Engineer: The target is a Lactuca (S)-ureidoglycine aminohydrolase cupin domain-containing protein: MASLIISPPLISSSKRTKPEFKTSHSSTHGGGMIISMQRPLEEIYSIRVEKNVSKERLSELGVSKWSTWKTGKCNVPWDWHVDQLVYIEEGEVRVVPEGSERHMSFVAGDLVRYPKWFEADLWFNGYYQERYSFRAYGDD

The starting design is a 63-residue minibinder: PLEEYIEEFEERLEEAETENEIRDARMQMMQKVNEELPGKLSDEEMKELKDAFSERLEERLAQ

In silico complex, binder last:
């Protein structure tokens, strides 16, 4: 069953804003040098990303049978109650993990796996469309 | 108002038959809340709602 909400109304609210804690502008650190050890957020939060996914890979996954989700420009909080595979068909999502001031950016052609218990603010700068499938533990 | 969303979620869970339908129901409820109450819930209220949805989801999956 996929009682898909027909395209959500354009959510023009911007009340759900990012944490404004921009205190980590790295300029100087002890030791007299700026040492930036920025691990990719994907690594920190266990987000798996495959770029420019082949049609063969999509066919193996059965993406054409997955549910569809779409939205317009908006900013919404989200959490994942189960691992979720997402194939982005159109647009861009900017993902700001809970407690972070940095973001990840995923675009059309990307296959992304969000792990259970991940929480983030999602930012969409325009029309966005994805296919998604829930992956219970052990369903790689 | 949060109680109304929780009650609606419980109804959707009761109608769902498969595990995928059960999990879709939560995603659909979150989307509905975001569409109807954009920016109107505090972070605390949103977390409270998310936790309530997760609790009902887990109870339903255990049936």

How does it sit?

Analyst: Its second helix lies across the target's strands, meeting W69, V76, W78, Y132 and F134, while its third reaches target P77, D79 and the loop residue H81. All structures and outcomes here are a model's predictions, unverified by measurement.

Engineer: Binder N34, in helix 2, rests against target V76. Is binding lower or higher after N34->W?

Analyst: Lower, as predicted, so the starting design stays. The variant cannot be placed reliably on the target; tryptophan may be too bulky here.

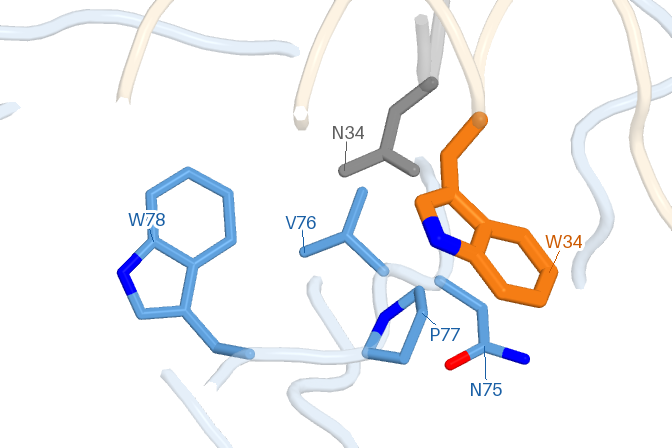
N34->W near target N75, V76, P77 and W78, with the old side chain gray, the new one orange and target residues blue. Throughout, dashed lines are the polar contacts of just the one model drawn; only those that persist from model to model count as bonds in the text.

Engineer: Binder R23, also in helix 2, lies against target H81, V82 and F134. How does affinity change with R23->L?

Analyst: Predicted affinity rises, making this the best design so far. In a shifted pose, leucine keeps V82 and F134 and has a backbone hydrogen bond with H81, while binder D24 also reaches F134. This largely nonpolar patch probably suits leucine better than a charged side chain.

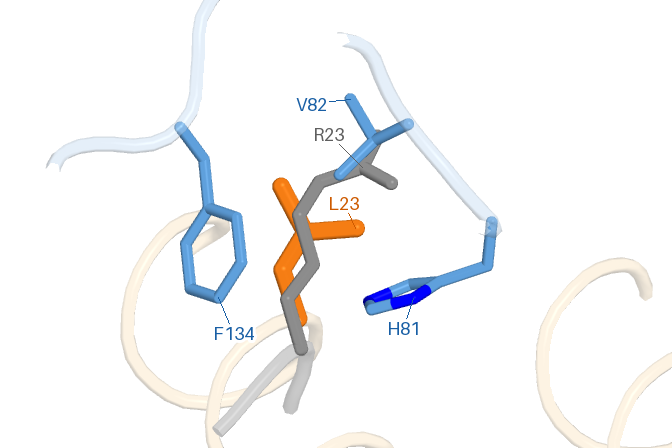
R23->L with target H81, V82 and F134.

Engineer: Is binding gained or reduced if that leucine, beside target H81, V82 and F134, undergoes L23->Y?

Analyst: Reduced, in the model, so leucine stays. Tyrosine keeps V82 and F134 but loses the H81 bond. Fitting its larger ring may be what shifts the pose, at a cost that new hydrogen bonds from binder R26 and Q31 don't repay.

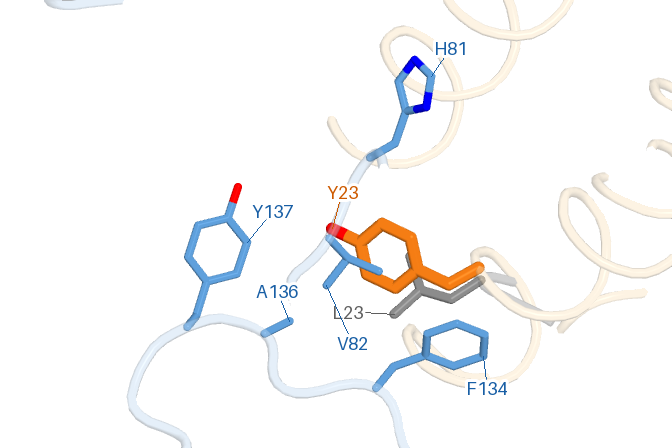
L23->Y with target H81, V82, F134, A136 and Y137.

Engineer: Binder M46, in helix 3, only grazes target P77. Does the M46->F variant hold on more tightly?

Analyst: Seemingly yes, by a large predicted margin, and it becomes the best design so far. Phenylalanine merely brushes target R16, N75 and V76, which hardly explains the gain. The benefit may come from a shifted pose: despite some lost contacts, binder R26 gains target W78 and a hydrogen bond to the D79 backbone, and binder M27 gains a backbone hydrogen bond with target W69.

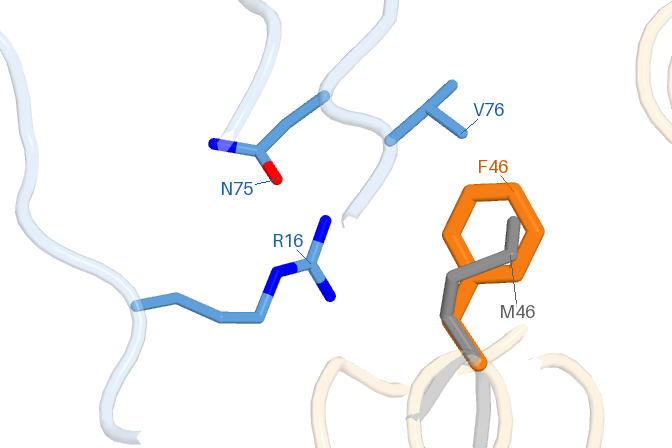
M46->F with target R16, N75 and V76, the old binder laid onto the new pose.

Engineer: Binder L23 now touches target V82 and F134. Is L23->I expected to enhance or reduce affinity?

Analyst: It is expected to reduce it sharply, so leucine remains. No dependable pose emerges. Isoleucine is just as nonpolar, but branches next to the backbone, which may fit this helical position poorly.

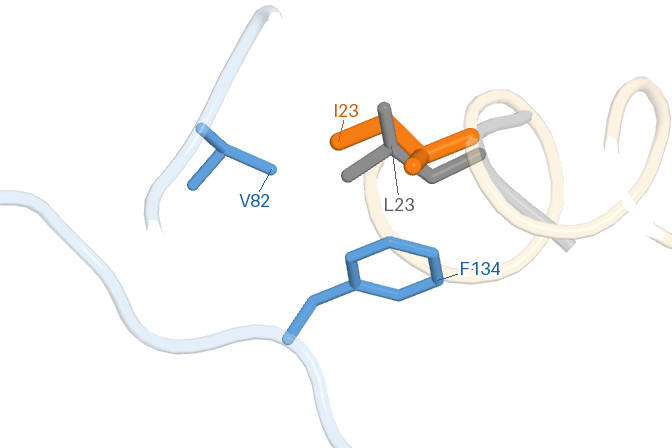
L23->I with target V82 and F134, the variant laid onto the earlier design's pose.

Engineer: In helix 2, binder D24 hydrogen-bonds to target Y132, binder R26 engages target W78 and D79, and binder E35 skims target K70. Is binding lower or higher after D24->E, R26->L and E35->N?

Analyst: Predicted binding is far lower, and none is kept. As the pose shifts, E24 adds target S67 and F134, and N35 skims target K70, T71 and G72. L26 keeps W78 but loses the salt bridge and hydrogen bond to D79. That loss is a plausible cause, though the replacements aren't separated.

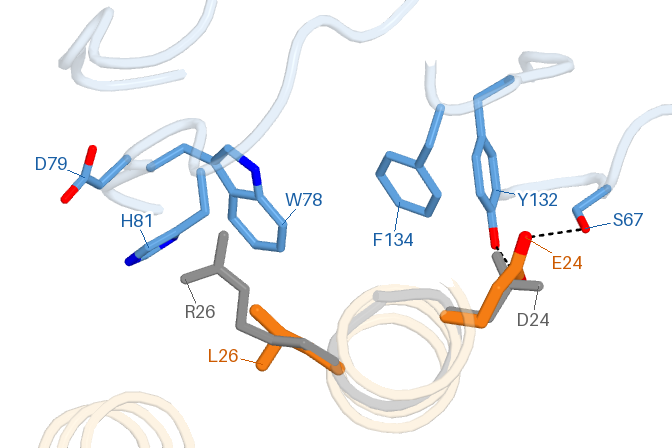
D24->E and R26->L with target S67, W78, D79, H81, Y132 and F134.

Engineer: Binder E19, in helix 2, has no lasting contact, and L23 meets target V82 and F134. Binder D43, in helix 3, forms a salt bridge with target R16. What do E19->H, L23->F and D43->R do to affinity?

Analyst: Predicted affinity holds steady, so they aren't adopted. H19 stays unengaged, F23 adds target H81, and R43 trades R16 for target I11, N75, P77 and a salt bridge with D121. The pose moves and binder M27 loses its hydrogen bond with target W69, so gains and losses may cancel.

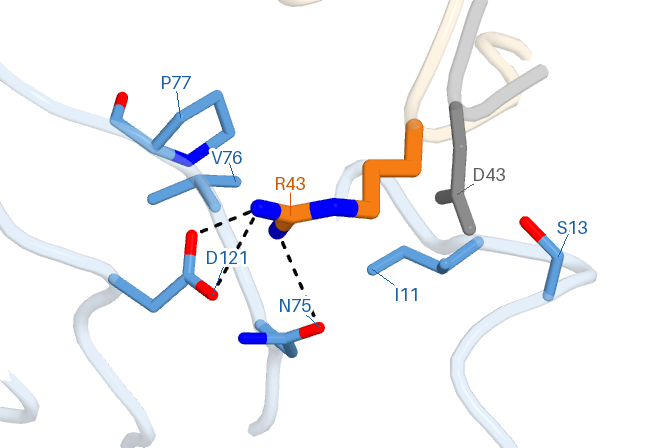
D43->R with target I11, S13, N75, V76, P77 and D121, the old binder laid onto the new pose.

Engineer: Binder S54, in helix 3, hydrogen-bonds to target D79. Is binding gained or reduced with S54->V?

Analyst: Neither; modelled binding is about unchanged, and serine stays. Lacking a hydroxyl, valine only brushes D79. Binder D43 and K50 lose salt bridges, while Q31 gains contact with target K70. The serine's bond appears dispensable in this setting.

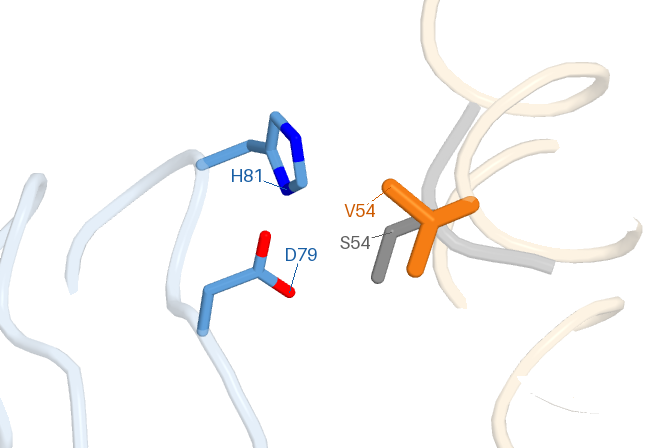
S54->V with target D79 and H81.

Engineer: Binder N34 now hydrogen-bonds to target T71, binder D43 pairs with target R16, and binder F53, in helix 3, has no regular target partner. Do N34->I, D43->R and F53->L tighten the hold?

Analyst: Seemingly not; the predicted grip stays similar, and none carries forward. I34 nestles against target W69, C74 and V76, R43 pairs with target D121, and L53 remains unengaged. The nonpolar packing looks suitable, but a cost elsewhere could mask any benefit.

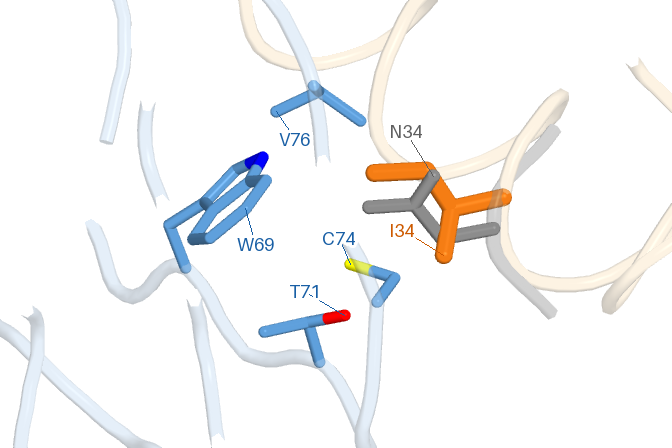
N34->I with target W69, T71, C74 and V76.

Engineer: Binder L57, in helix 3, leans on target H81. Should L57->V enhance or reduce affinity?

Analyst: It is expected to do neither, so leucine stays. Valine still reaches H81, whose hydrogen bond passes from binder E58 to S54. A smaller nonpolar side chain seems sufficient.

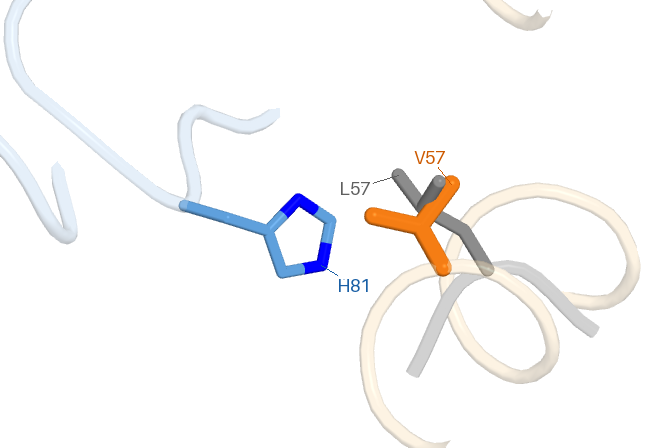
L57->V with target H81.

Engineer: Binder L23 touches target V82 and F134, binder N34 bonds to target T71, and binder F46 brushes target R16, N75 and V76. Is binding lower or higher after L23->F, N34->I and F46->M?

Analyst: Higher, by prediction, and all three enter the best design so far. F23 adds target H81, I34 contacts target W69, C74 and V76, and the restored M46 settles against target V76 and P77. Broader nonpolar packing probably helps, but no single replacement can take the credit. F23 and I34 each appeared in a neutral combination earlier, suggesting that their surroundings matter.

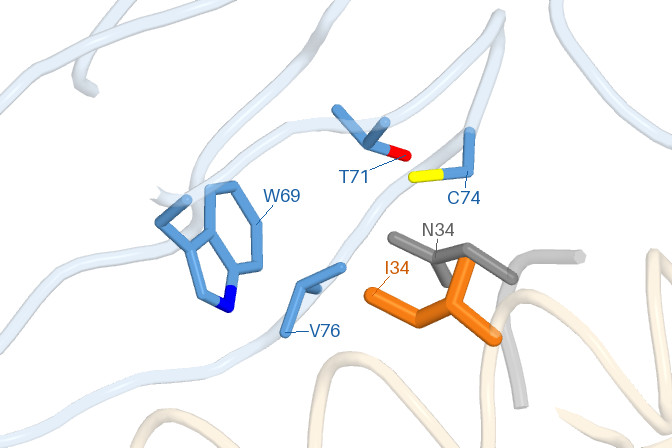
N34->I with target W69, T71, C74 and V76.

Engineer: Binder R26 lies along target W78 and holds target D79 through a salt bridge and a bond to its backbone. Describe the change in affinity from R26->I.

Analyst: Predicted affinity falls, so arginine stays. Isoleucine makes no lasting contact, and binder D51 comes close to the like-charged D79. Arginine probably supplies both the reach and the positive charge this acidic spot needs.

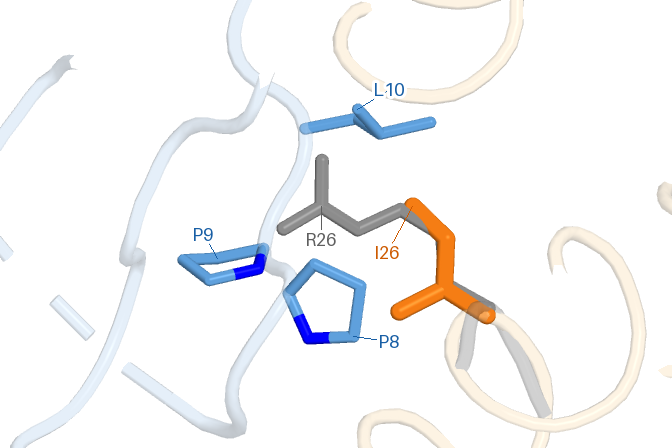
R26->I with target P8, P9 and L10, the old binder laid onto the new pose.

Engineer: Binder D43 now just grazes target N75. Is binding gained or reduced with D43->R alone?

Analyst: Neither, as computed, and aspartate remains. Arginine forms a salt bridge with target D121, but that pairing may do little more than repay the cost of drawing both charges from water.

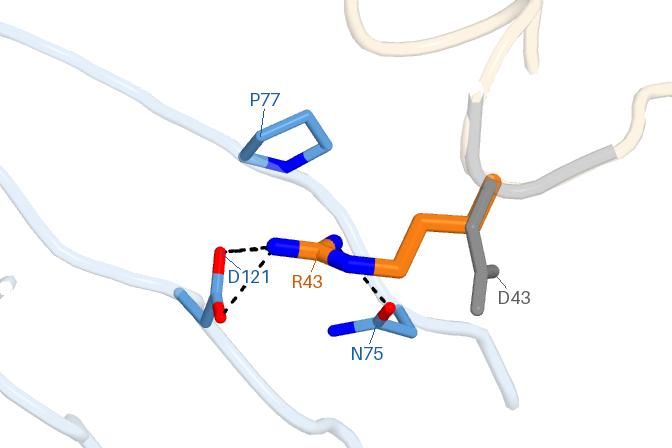
D43->R with target N75, P77 and D121.

Engineer: Binder F23 covers target H81, V82 and F134. Does the F23->Y variant hold on more tightly?

Analyst: Seemingly not; its modelled grip is similar, and phenylalanine stays. Tyrosine touches the same residues, with no evident benefit from its hydroxyl. It fared worse than leucine earlier, so tolerance for the ring may depend on the pose and the rest of the binder.

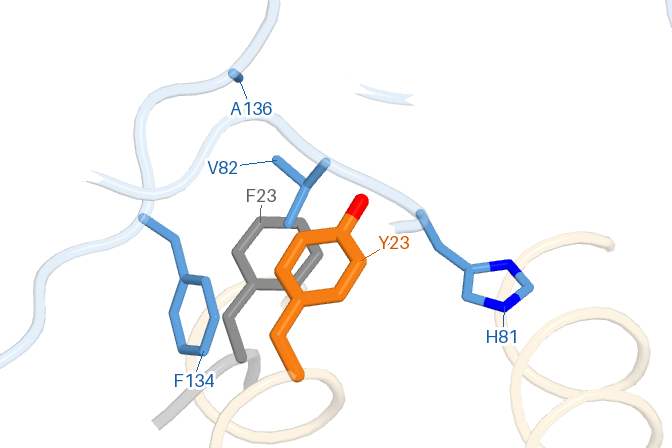
F23->Y with target H81, V82, F134 and A136.

Engineer: Binder E19 is unengaged, I34 contacts target W69, C74 and V76, and binder S54 bonds to target D79. Are E19->R, I34->R and S54->E expected to enhance or reduce affinity?

Analyst: They are expected to reduce it greatly, and all are dropped. In a shifted pose, R19 touches target A136 and binder E54 bonds to target H81. Binder R34 leaves the nonpolar patch for target P77, W78 and D79. Abandoning that patch may outweigh the new salt bridge to D79, though any of the three could contribute.

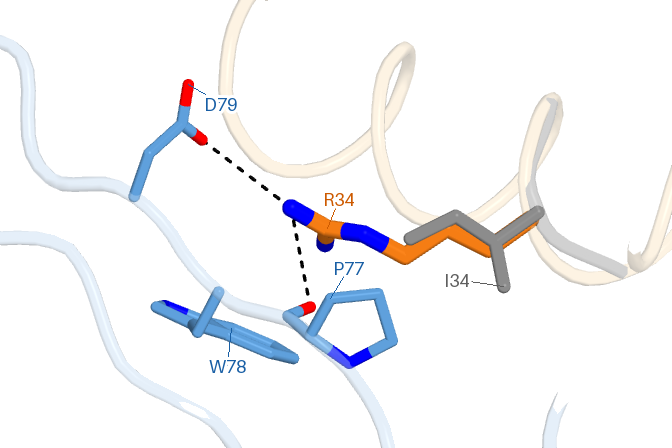
I34->R with target P77, W78 and D79, the old binder laid onto the new pose.

Engineer: In helix 3, binder M46 meets target V76 and P77. Binder K50 spans target P77 to D79, forming a salt bridge with D79, to which binder S54 also bonds. Is binding lower or higher after M46->F, K50->R and S54->V?

Analyst: Lower, in the prediction, so none is retained. F46 keeps the same partners, R50 bonds to the P77 backbone without the salt bridge, and V54 turns to target H81. The pose shifts, and binder L57 and E58 lose H81. Poorer anchoring of helix 3 may be responsible, but the blame can't be divided.

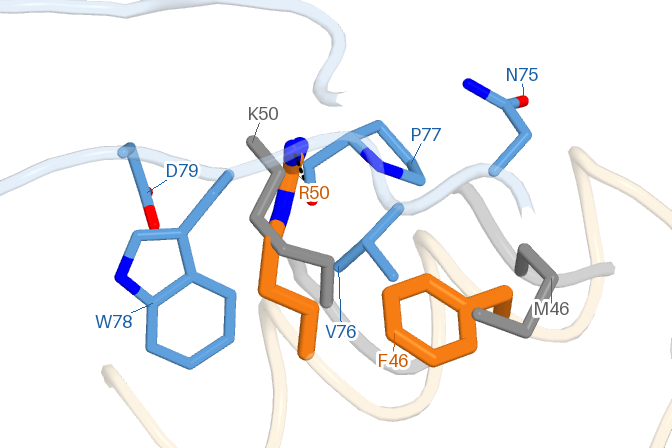
K50->R and M46->F with target N75, V76, P77, W78 and D79.

Engineer: Binder Q31, in helix 2, rests on target W69 and hydrogen-bonds to the backbone of target K70. What happens to affinity with Q31->L?

Analyst: Predicted affinity falls steeply, so glutamine stays. Leucine keeps W69, but its side chain cannot hydrogen-bond. Binder D24 and M27 also lose bonds, and R26 loses target W78. Glutamine's amide likely helps align the helix along the strand.

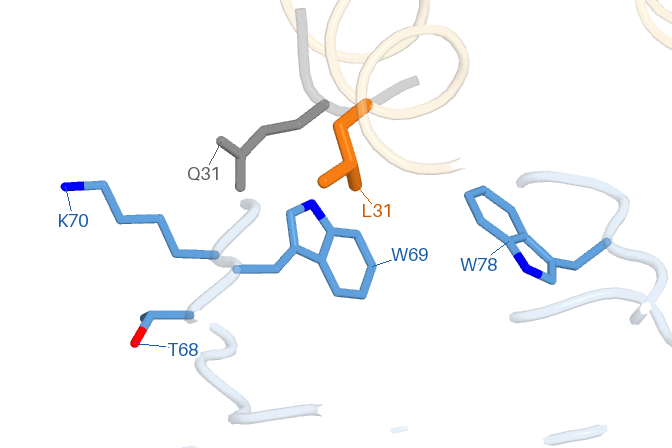
Q31->L with target T68, W69, K70 and W78.

Engineer: Binder F23 covers target H81, V82 and F134, binder R26 holds target W78 and D79, and P38, in a binder loop, has no stable contact. Is binding gained or reduced with F23->L, R26->Q and P38->K?

Analyst: Greatly reduced, by prediction, and the variant is set aside. There is no trustworthy pose to interpret. Losing the charge at binder position 26 would fit the other replacements there, but isn't isolated here.

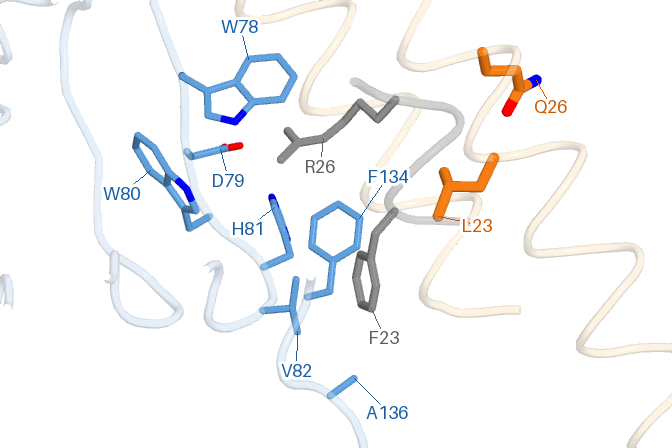
R26->Q and F23->L with target W78, D79, W80, H81, V82, F134 and A136, the variant laid onto the earlier design's pose.

Engineer: Which design is best overall?

Analyst: The one carrying F23, I34 and M46: PLEEYIEEFEERLEEAETENEIFDARMQMMQKVIEELPGKLSDEEMKELKDAFSERLEERLAQ

Its net changes are just R23->F and N34->I. It is predicted to bind far better than the start, with a confidently modelled interface.

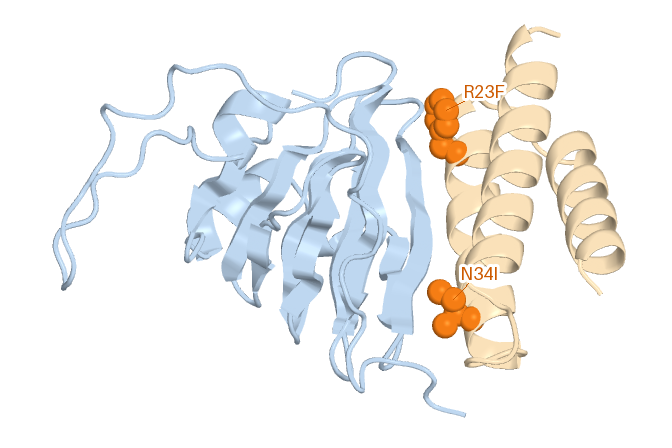
The whole final complex, with the target pale blue, the binder pale orange and side chains that differ from the start as orange spheres.

Engineer: What does this target want from a binder?

Analyst: The predictions favor nonpolar packing held in place by polar anchors. On binder helix 2, that means arginine at 26 for target W78 and D79, and glutamine at 31 for the target K70 backbone. At 23, phenylalanine or tyrosine suits target H81, V82 and F134 in the final setting. At 34, isoleucine fits target W69, C74 and V76, though its support comes only from combined replacements.

Binder M27 and M30 cover the strands around target W78, and binder D24 and Q28 bond to target Y132, but their individual worth is untested. On helix 3, binder M46, K50 and E58 meet target P77, D79 and H81, respectively. Whether 46 is better as methionine or phenylalanine appears to depend on context, while 43, 54 and 57 each tolerate the single replacement tried.

The predictions argue against isoleucine or arginine at 23, tryptophan and possibly arginine at 34, and trading the polar anchors at 26 and 31 for nonpolar side chains.